# Side chains at the interface of a minibinder with SKIP34

The target is protein SKIP34 from asterids, or possibly one domain of it.

Target sequence: MCYGSERLPSKGDLVDTPALENENRVALENLRDRMAETEARLERARAREAELTRRLDEMKKFVRVMEILETYLRRQYTEQQDRLRSLYSSPPSSLLIPSK

The site runs along a helical stretch of the target, roughly from Met35 to Tyr88. It begins with a charged region around Arg41 and Arg48, passes through a hydrophobic middle around Met59, Phe62 and Met66, and continues past Tyr77 and Gln80. The starting design, a 93-residue minibinder, lays its long first helix along this site, while a second helix reaches target Phe62, Leu69 and Tyr72.

Starting design: MDEEEELDEEEEKEEELEEEFEELTEQIMQLFKSIFRLAFKQLFNSIFLAEIEEGPGSGGPGPGNPSIIKKIVIIIIIILMFMKFFRRMIRDV

This is the structural model for those sequences.
């Protein structure tokens, strides 16, 4: 029991001043607690934002490396296809084309 | 008061970053698929070319035979190791 008014003693001749001061004190403490909670949430949000930004930056670097690898593999594949296409389309003596 | 508005702005920024994180994760997964597809196609083509070049003709010991096949297999293994590392990197712990 934080407040004497719940015990139902008749402290009415002082209720105007001490009860009002108590209500103001509790309201100020509640506001302070809410502000502290909001500040803690803000700090956690900023910390998470910083971590996500760091991870995103690393992921972007990783994407660049993967794009370079994809481009290399695509170039190699295209060269192989051109080699195969050249083998099948023209040379009469050195290819799989049978002497049927 | 002002801190509550600032908190709302930070939470909106956090949502935008999480969306970008998801988009990059999907982009990376698509790049893995594309790279594996290209590597396997190139591997199969290299095996086929090695069989053609081992036949009679001027093909001889070209770079398209086992040396290239080993190189592609090593690249696939490295990509798999990167995929495991990437999965660890995106886990929230």
């Amino acid at each position: 029991m934080c407040y004497g008014s719940e015990r139902l003693p008749s402290k009415g001749d002082l209720v105007d001043t001490p009860a009002l001061e108590n209500e103001n004190r509790v309201a100020l403490e509640n506001l302070r607690d809410r502000m502290a909670e909001t500040e803690a949430r803000l700090e956690r949000a900023r910390a998470r934002e910083a971590e996500l930004t760091r991870r995103l930056d690393e992921m972007k670097k990783f994407v660049r490396v993967m794009e370079i690898l994809e481009t290399y593999l695509r170039r190699q594949y295209t060269e192989q296809q051109d080699r195969l296409r050249s083998l099948y389309s023209s040379p009469p003596s050195s290819l799989l084309i049978p002497s049927k | 008061m002002d801190e509550e508005e600032e908190l709302d702005e930070e939470e909106e920024k956090e949502e935008e970053l999480e969306e970008e994180f998801e988009e990059l994760t999907e982009q990376i997964m698509q790049l893995f698929k594309s790279i594996f597809r290209l590597a396997f196609k190139q591997l199969f083509n290299s095996i086929f070319l090695a069989e053609i070049e081992e036949g009679p003709g001027s093909g001889g010991p070209g770079p398209g035979n086992p040396s290239i096949i080993k190189k592609i297999v090593i690249i696939i293994i490295i990509i798999l190791m990167f995929m495991k590392f990437f999965r660890r990197m995106i886990r929230d712990v």

All structures and outcomes here come from computational prediction, and none is measured. Each trial mutates the baseline, the best design so far, and is compared with it. Mutated residues always belong to the binder.

## The acidic end of the first helix and positions beyond it

Trial 1 changes Glu3 to Ala, Glu14 to Pro, Leu31 to Gln and Ile52 to Met. The original residues meet target Glu39, Arg48, the Met66 and Glu67 pair and, marginally, Tyr88, respectively. The set is predicted to impair binding severely. The variant cannot be placed on the target with confidence, so contacts offer no explanation, although proline may disrupt the helix.

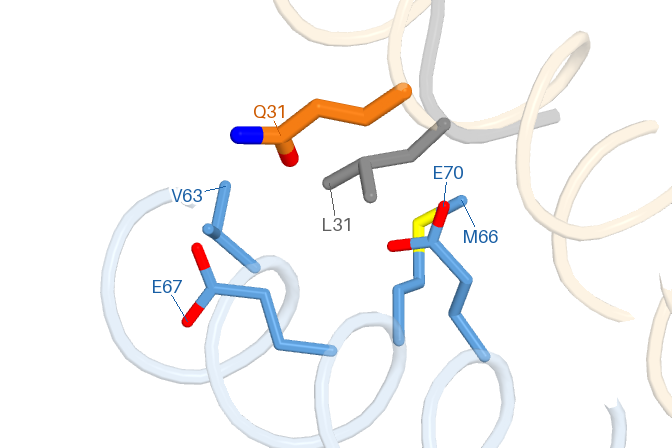
Leu31 to Gln, with the variant overlaid on the earlier pose, shows the old side chain in gray, the new in orange and target Val63, Met66, Glu67 and Glu70 in blue. Here and below, any dashes link polar atoms that lie close in one sampled model; the description keeps to bonds found in a majority of the models.

Trial 2 combines Glu6 to Tyr, Leu7 to Gln, Glu14 to Trp and Leu31 to Ile. The glutamates form salt bridges with target Arg46 and Arg48, Leu7 lies against target Arg41 and Leu42, and Leu31 meets target Met66 and Glu67. The modelled interaction gets much weaker. Trp14 rests on target Arg48 and Leu52 and Ile31 keeps Met66, but positions 6 and 7 disengage, suggesting that this end of the helix loosens.

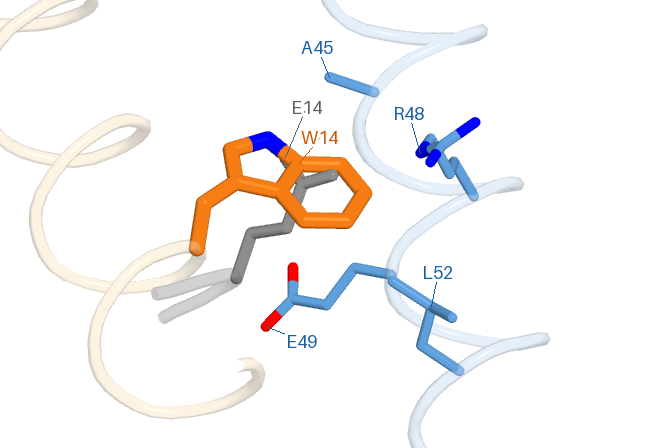
Glu14 to Trp is shown beside target Ala45, Arg48, Glu49 and Leu52.

Trial 3 pairs Leu7 to Gln, at target Arg41 and Leu42, with Ser34 to Gly, where serine hydrogen-bonds to target Glu70. The pair is predicted to destabilize the complex greatly. Gln7 only grazes Arg41, Gly34 has no stable partner, and salt bridges to target Arg41 and Arg46 disappear. Lost packing and glycine's flexibility could both contribute.

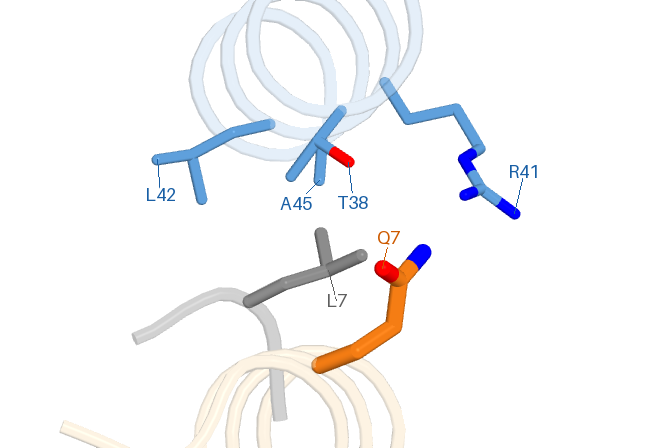
Leu7 to Gln appears with target Thr38, Arg41, Leu42 and Ala45.

Trial 4 changes Glu3 to Lys, Leu7 to Tyr, Leu38 to Asn and Lys71 to Ile. Glu3 sits by target Glu39, Leu7 by Arg41 and Leu42, and Leu38 against Leu73, Arg74 and Tyr77, while Lys71 hydrogen-bonds to target Tyr72. These mutations are expected to hurt. Lys3 gains a salt bridge, and Tyr7 and Ile71 both pack, but the small, polar Asn38 gives up most of leucine's contacts, a plausible source of the loss.

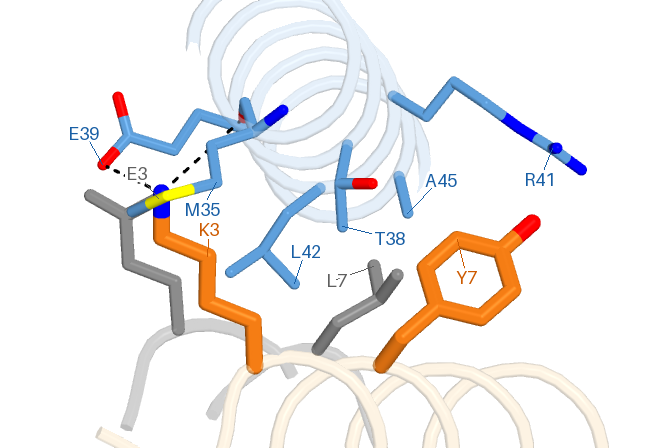
Leu7 to Tyr and Glu3 to Lys face target Met35, Thr38, Glu39, Arg41, Leu42 and Ala45.

## The middle of the first helix

Trial 5 takes Glu3 to Lys, next to target Glu39, and Leu24 to Trp, against target Met59 and Lys60. The changes are predicted to be harmless, without benefit. Lys3 makes only glancing contact, whereas Trp24 also reaches target Leu56 and Val63, so there appears to be room for a large ring.

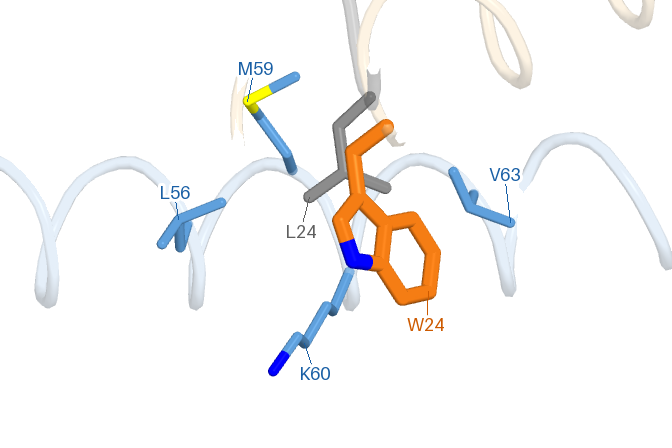
Leu24 to Trp lies among target Leu56, Met59, Lys60 and Val63.

Trial 6 introduces Glu20 to Ala, Phe32 to Tyr, Ile35 to Leu and Glu53 to Gln. The glutamates pair with target Lys60 and Arg83, Phe32 covers target Phe62 and Met66, and Ile35 spans target Met66, Leu69, Glu70 and Leu73. The modelled interaction gets weaker. Tyr32 keeps its partners, but Leu35 misses Leu73 and both salt bridges go, losses that may add up.

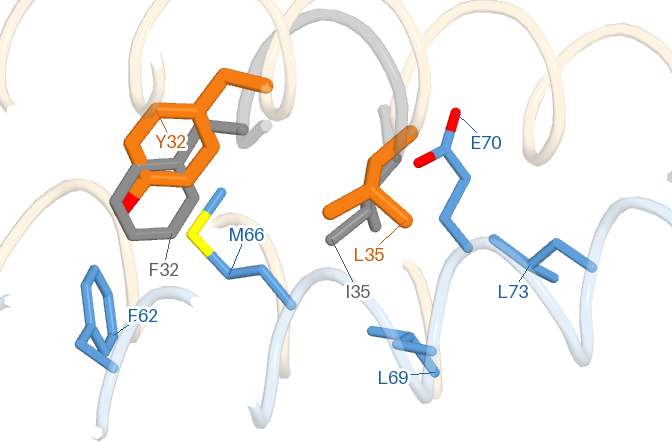
Ile35 to Leu and Phe32 to Tyr are drawn with target Phe62, Met66, Leu69, Glu70 and Leu73.

Trial 7 changes Ile28 to Lys and Phe32 to Lys. Both original residues contact target Phe62 and Met66, and Ile28 also meets Met59 and Val63. The pair is predicted to impair binding. Lys28 retains only Phe62 and Met66, and Lys32 just brushes Met66, probably because charged groups suit this hydrophobic surface poorly.

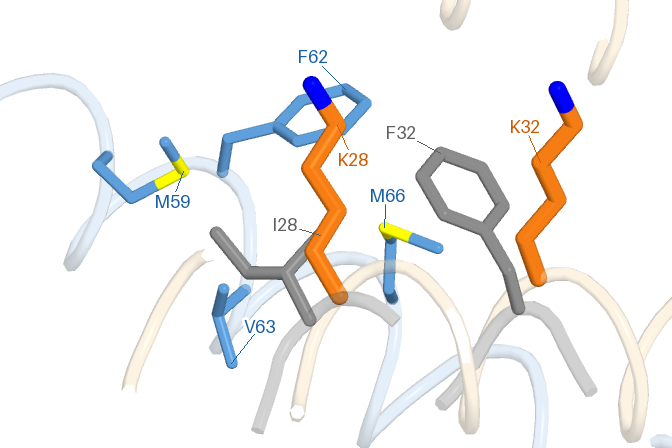
Ile28 to Lys and Phe32 to Lys face target Met59, Phe62, Val63 and Met66.

Trial 8 combines Leu7 to Trp, Phe32 to Leu, Ser34 to Gln and Gln42 to Trp. Their target partners beforehand are Arg41 and Leu42, Phe62 and Met66, Glu70, and Gln76 and Gln80, respectively. Predicted binding hardly moves. Trp7 keeps Arg41, Gln34 rests on Glu70 and Leu32 largely withdraws, while Trp42 adds target Leu73, so gains may offset losses.

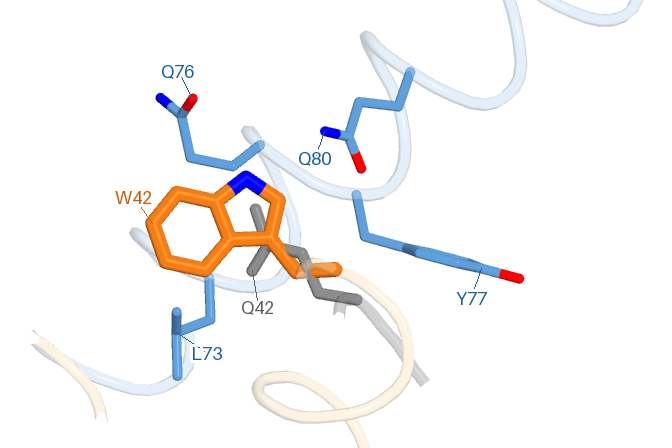
Gln42 to Trp is shown with target Leu73, Gln76, Tyr77 and Gln80.

## The second helix and target Phe62

Trial 9 takes Ile75 to Phe, at the fringe of target Leu69 and Tyr72, and Phe86 to Leu, against target Phe62. The modelled interaction stays about the same. Neither new residue holds a contact, but binder Met81 and Phe85 now meet Phe62, suggesting that this helix can pack in alternative ways.

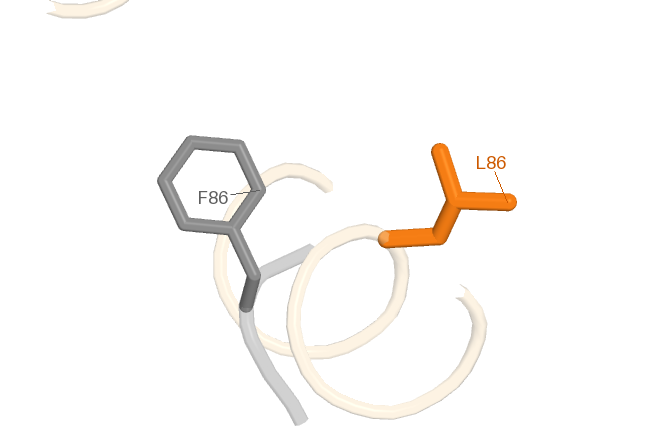
Phe86 to Leu is shown with the old binder overlaid on the new pose, and no target residue is near enough to draw.

Trial 10 changes Leu7 to Val, Glu18 to Asp, Ala39 to Val and Phe86 to Met. Leu7 contacts target Arg41 and Leu42, Glu18 and Ala39 skim target Leu52 and Leu73, and Phe86 meets target Phe62. The set is expected to hurt badly. The binder adopts another pose, with Met86 against target Met59, Phe62 and Val63 and both valines disengaged. Valine's low helix propensity may contribute, but no mutation can be singled out.

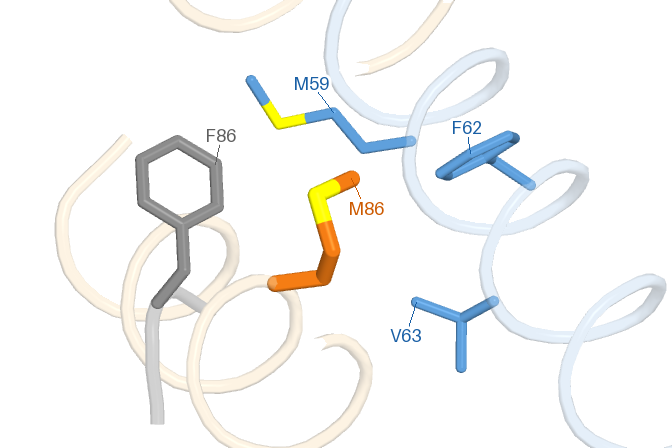
Phe86 to Met, with the old binder overlaid on the new pose, appears beside target Met59, Phe62 and Val63.

## Around target Gln80

Trial 11 pairs Gln42 to Ile, at target Gln76 and Gln80, with Phe85 to Thr, which has no stable target partner in the baseline. The pair is predicted to stabilize the complex, and both mutations enter the baseline. Ile42 contacts target Leu73, Tyr77 and Gln80, with a backbone hydrogen bond to Gln80, while Thr85 stays unengaged. Hydrophobic packing at position 42 is the likelier cause, though it is not tested alone.

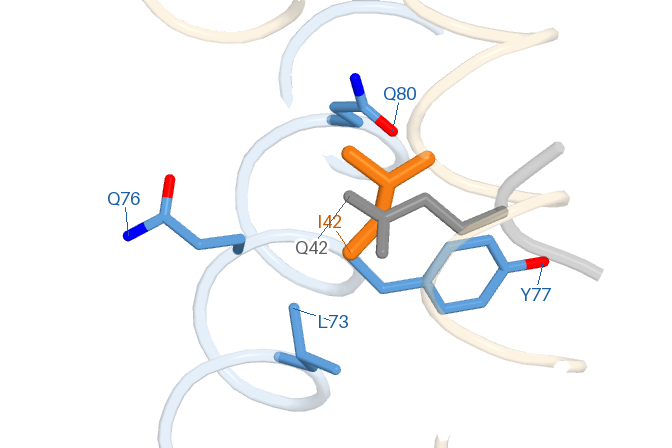
Gln42 to Ile lies beside target Leu73, Gln76, Tyr77 and Gln80.

Trial 12 takes Ser46 to Leu and Asp92 to Trp. Ser46 hydrogen-bonds to target Gln80, and Asp92 has a backbone hydrogen bond with target Arg55. Little effect on binding is predicted. Leu46 rests on Gln80 and Trp92 grazes Arg55, so neither bond seems essential.

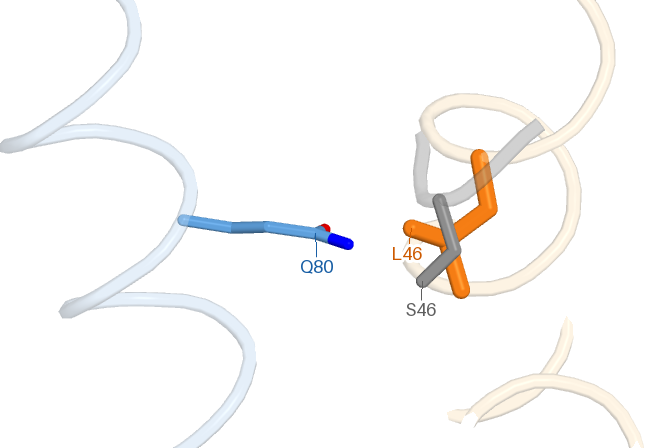
Ser46 to Leu is shown beside target Gln80.

Trial 13 introduces Glu3 to Asn, Glu6 to Asp, Ile42 to Leu and Ile52 to Val. Glu3 touches target Thr38, Glu6 pairs with target Arg46, Ile42 meets target Leu73, Tyr77 and Gln80, and Ile52 skims target Leu87. The set is predicted to be neutral. Asp6 loses the salt bridge, but Leu42 keeps isoleucine's partners and adds target Gln76, suggesting that either aliphatic shape fits.

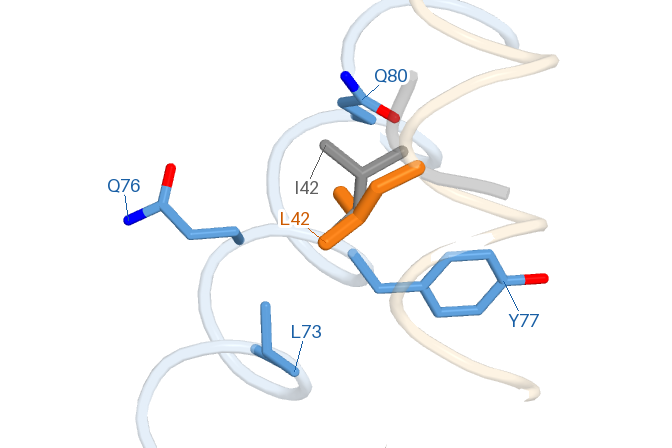
Ile42 to Leu appears with target Leu73, Gln76, Tyr77 and Gln80.

## The charged and polar flanks

Trial 14 combines Glu14 to Ile, Ser34 to Arg, Phe48 to Glu and Phe82 to Leu. Their target partners beforehand are Arg48, Glu70, Leu84, and Phe62 with Val65, respectively. The modelled interaction gets stronger, and all four mutations join the baseline. Ile14 lies across target Ala45, Arg48 and Glu49. Arg34 forms a salt bridge with target Glu70 despite nearby Arg74, Glu48 hydrogen-bonds to target Tyr88, and Leu82 keeps Phe62. Packing on the nonpolar stems of charged side chains and the new polar pairs may share the credit.

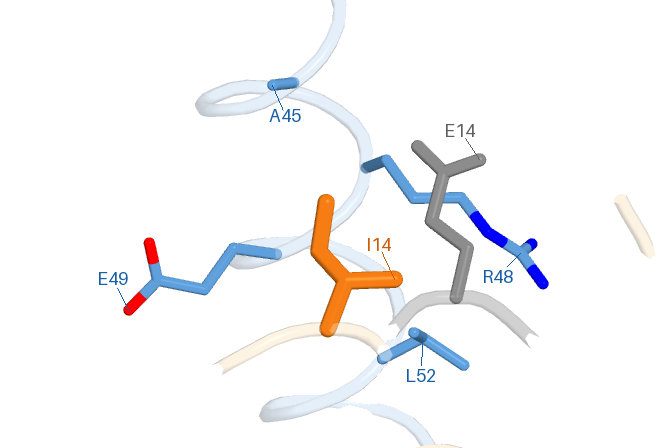
Glu14 to Ile faces target Ala45, Arg48, Glu49 and Leu52.

Trial 15 changes Glu4 to Asp, Lys13 to Asp, Glu18 to Arg and Glu20 to Arg. Glu4 skims target Thr38, and the others form salt bridges with target Glu49, Arg48 and Lys60. Predicted binding is essentially unchanged. The bridges vanish, and Asp13 and Arg18 face like charges, so these pairs may contribute little, perhaps because water competes for them.

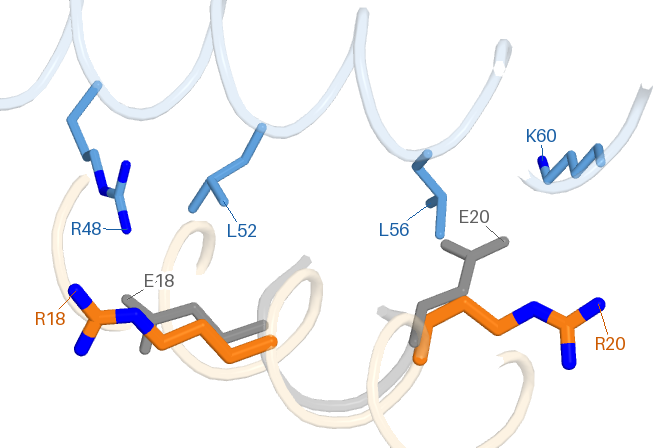
Glu20 to Arg and Glu18 to Arg are drawn with target Arg48, Leu52, Leu56 and Lys60.

Trial 16 introduces Arg34 to Pro, Glu48 to Asp, Ile52 to Met and Glu54 to Lys. Arg34 pairs with target Glu70, Glu48 meets target Leu84 and Tyr88, Ile52 touches Tyr88, and Glu54 grazes target Leu96. The complex is predicted to be about as stable as before. Pro34 only brushes Glu70 and the others disengage. The contacts do not explain this tolerance, particularly of a proline within a helix.

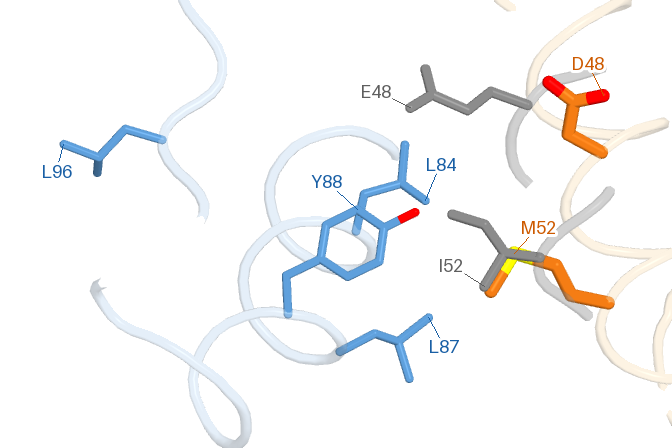
Ile52 to Met and Glu48 to Asp appear with target Leu84, Leu87, Tyr88 and Leu96.

Trial 17 takes Glu10 to Leu and Phe21 to Gln. Glu10 pairs with target Arg46 near Leu42 and Glu49, and Phe21 covers target Leu56 and Met59. The pair is expected neither to help nor to hurt. Leu10 lies on target Ala45, Arg46 and Glu49, while Gln21 keeps its partners and hydrogen-bonds to target Arg55, possibly compensating for the lost ring.

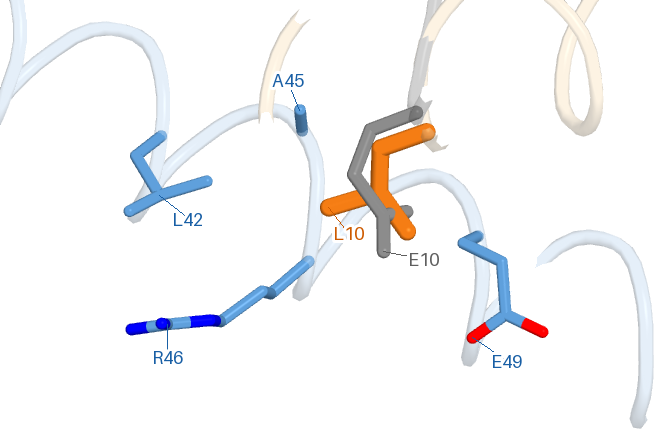
Glu10 to Leu is shown with target Leu42, Ala45, Arg46 and Glu49.

Trial 18 pairs Glu4 to Lys, at the edge of target Thr38, with Glu48 to Trp, where glutamate meets target Leu84 and Tyr88. These mutations are predicted to be harmless. Lys4 remains peripheral and Trp48 scarcely reaches Tyr88, again suggesting that the hydrogen bond is dispensable.

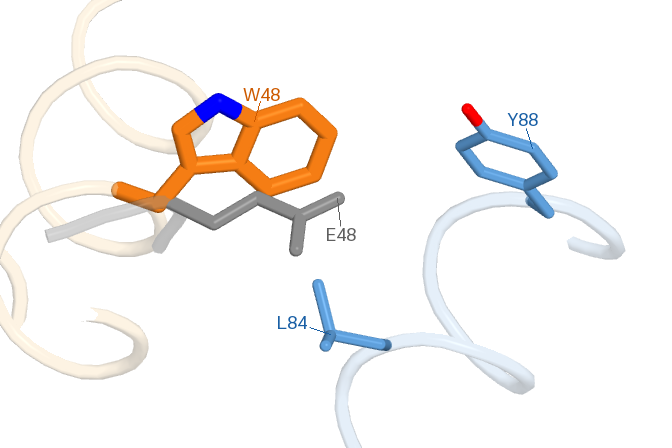
Glu48 to Trp lies near target Leu84 and Tyr88.

Trial 19 combines Leu7 to Glu, Glu10 to Leu, Gln27 to Lys and Ile90 to Thr. Leu7 contacts target Arg41 and Leu42, Glu10 pairs with target Arg46, Gln27 skims target Val63 and Glu67, and Ile90 grazes target Met59. The modelled interaction holds steady. Glu7 and Lys27 form salt bridges with target Arg41 and Glu67, Leu10 packs as in trial 17, and Thr90 disengages. Charge pairing may substitute for packing at position 7.

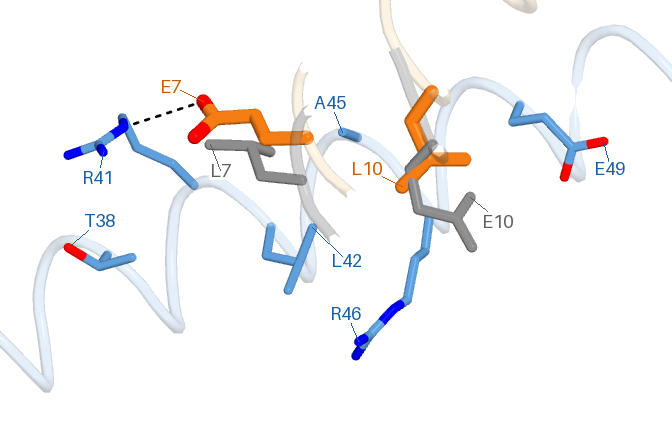
Glu10 to Leu and Leu7 to Glu face target Thr38, Arg41, Leu42, Ala45, Arg46 and Glu49.

## What the target favors

The best design is that of trial 14, carrying Glu14 to Ile, Ser34 to Arg, Gln42 to Ile, Phe48 to Glu, Phe82 to Leu and Phe85 to Thr. It is predicted to bind better than the start, with a confidently modelled interface.

Final design: MDEEEELDEEEEKIEELEEEFEELTEQIMQLFKRIFRLAFKILFNSIELAEIEEGPGSGGPGPGNPSIIKKIVIIIIIILMLMKTFRRMIRDV

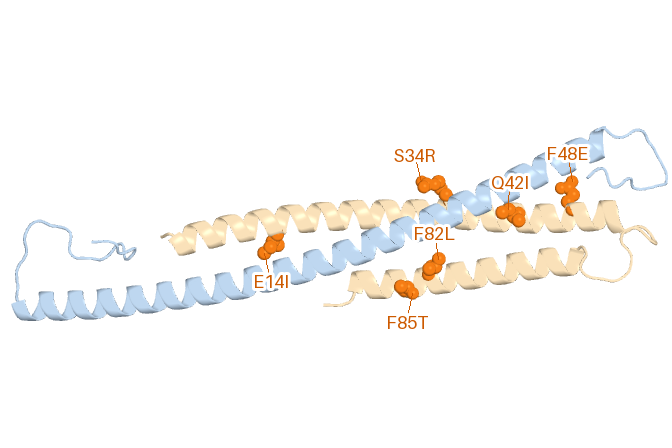
The whole final complex has the target in pale blue, the binder in pale orange and side chains that differ from the start as orange spheres.

Because every trial changes several residues, preferences at single positions remain inferences. The predictions favor a continuous hydrophobic stripe on the binder's first helix. Binder Leu24, Ile28, Leu31, Phe32 and Ile35 cover the target from Met59 to Leu69, and Leu38 with Ile or Leu at position 42 extends the stripe over target Leu73 and Tyr77. Isoleucine appears to suit binder position 14, and hydrophobic residues on the second helix help cover target Phe62.

The flanks are more permissive in the models. Binder Arg34 and Glu48 find polar partners but seem replaceable, as do several salt bridges. Binder position 7 tolerates Leu, Trp or Glu, whereas variants with Gln, Val or Tyr there fare worse. The predictions also disfavor designs with lysines at binder positions 28 and 32, Asn at 38, Gly at 34, Pro or Trp at 14, or Gln or Ile in place of Leu31.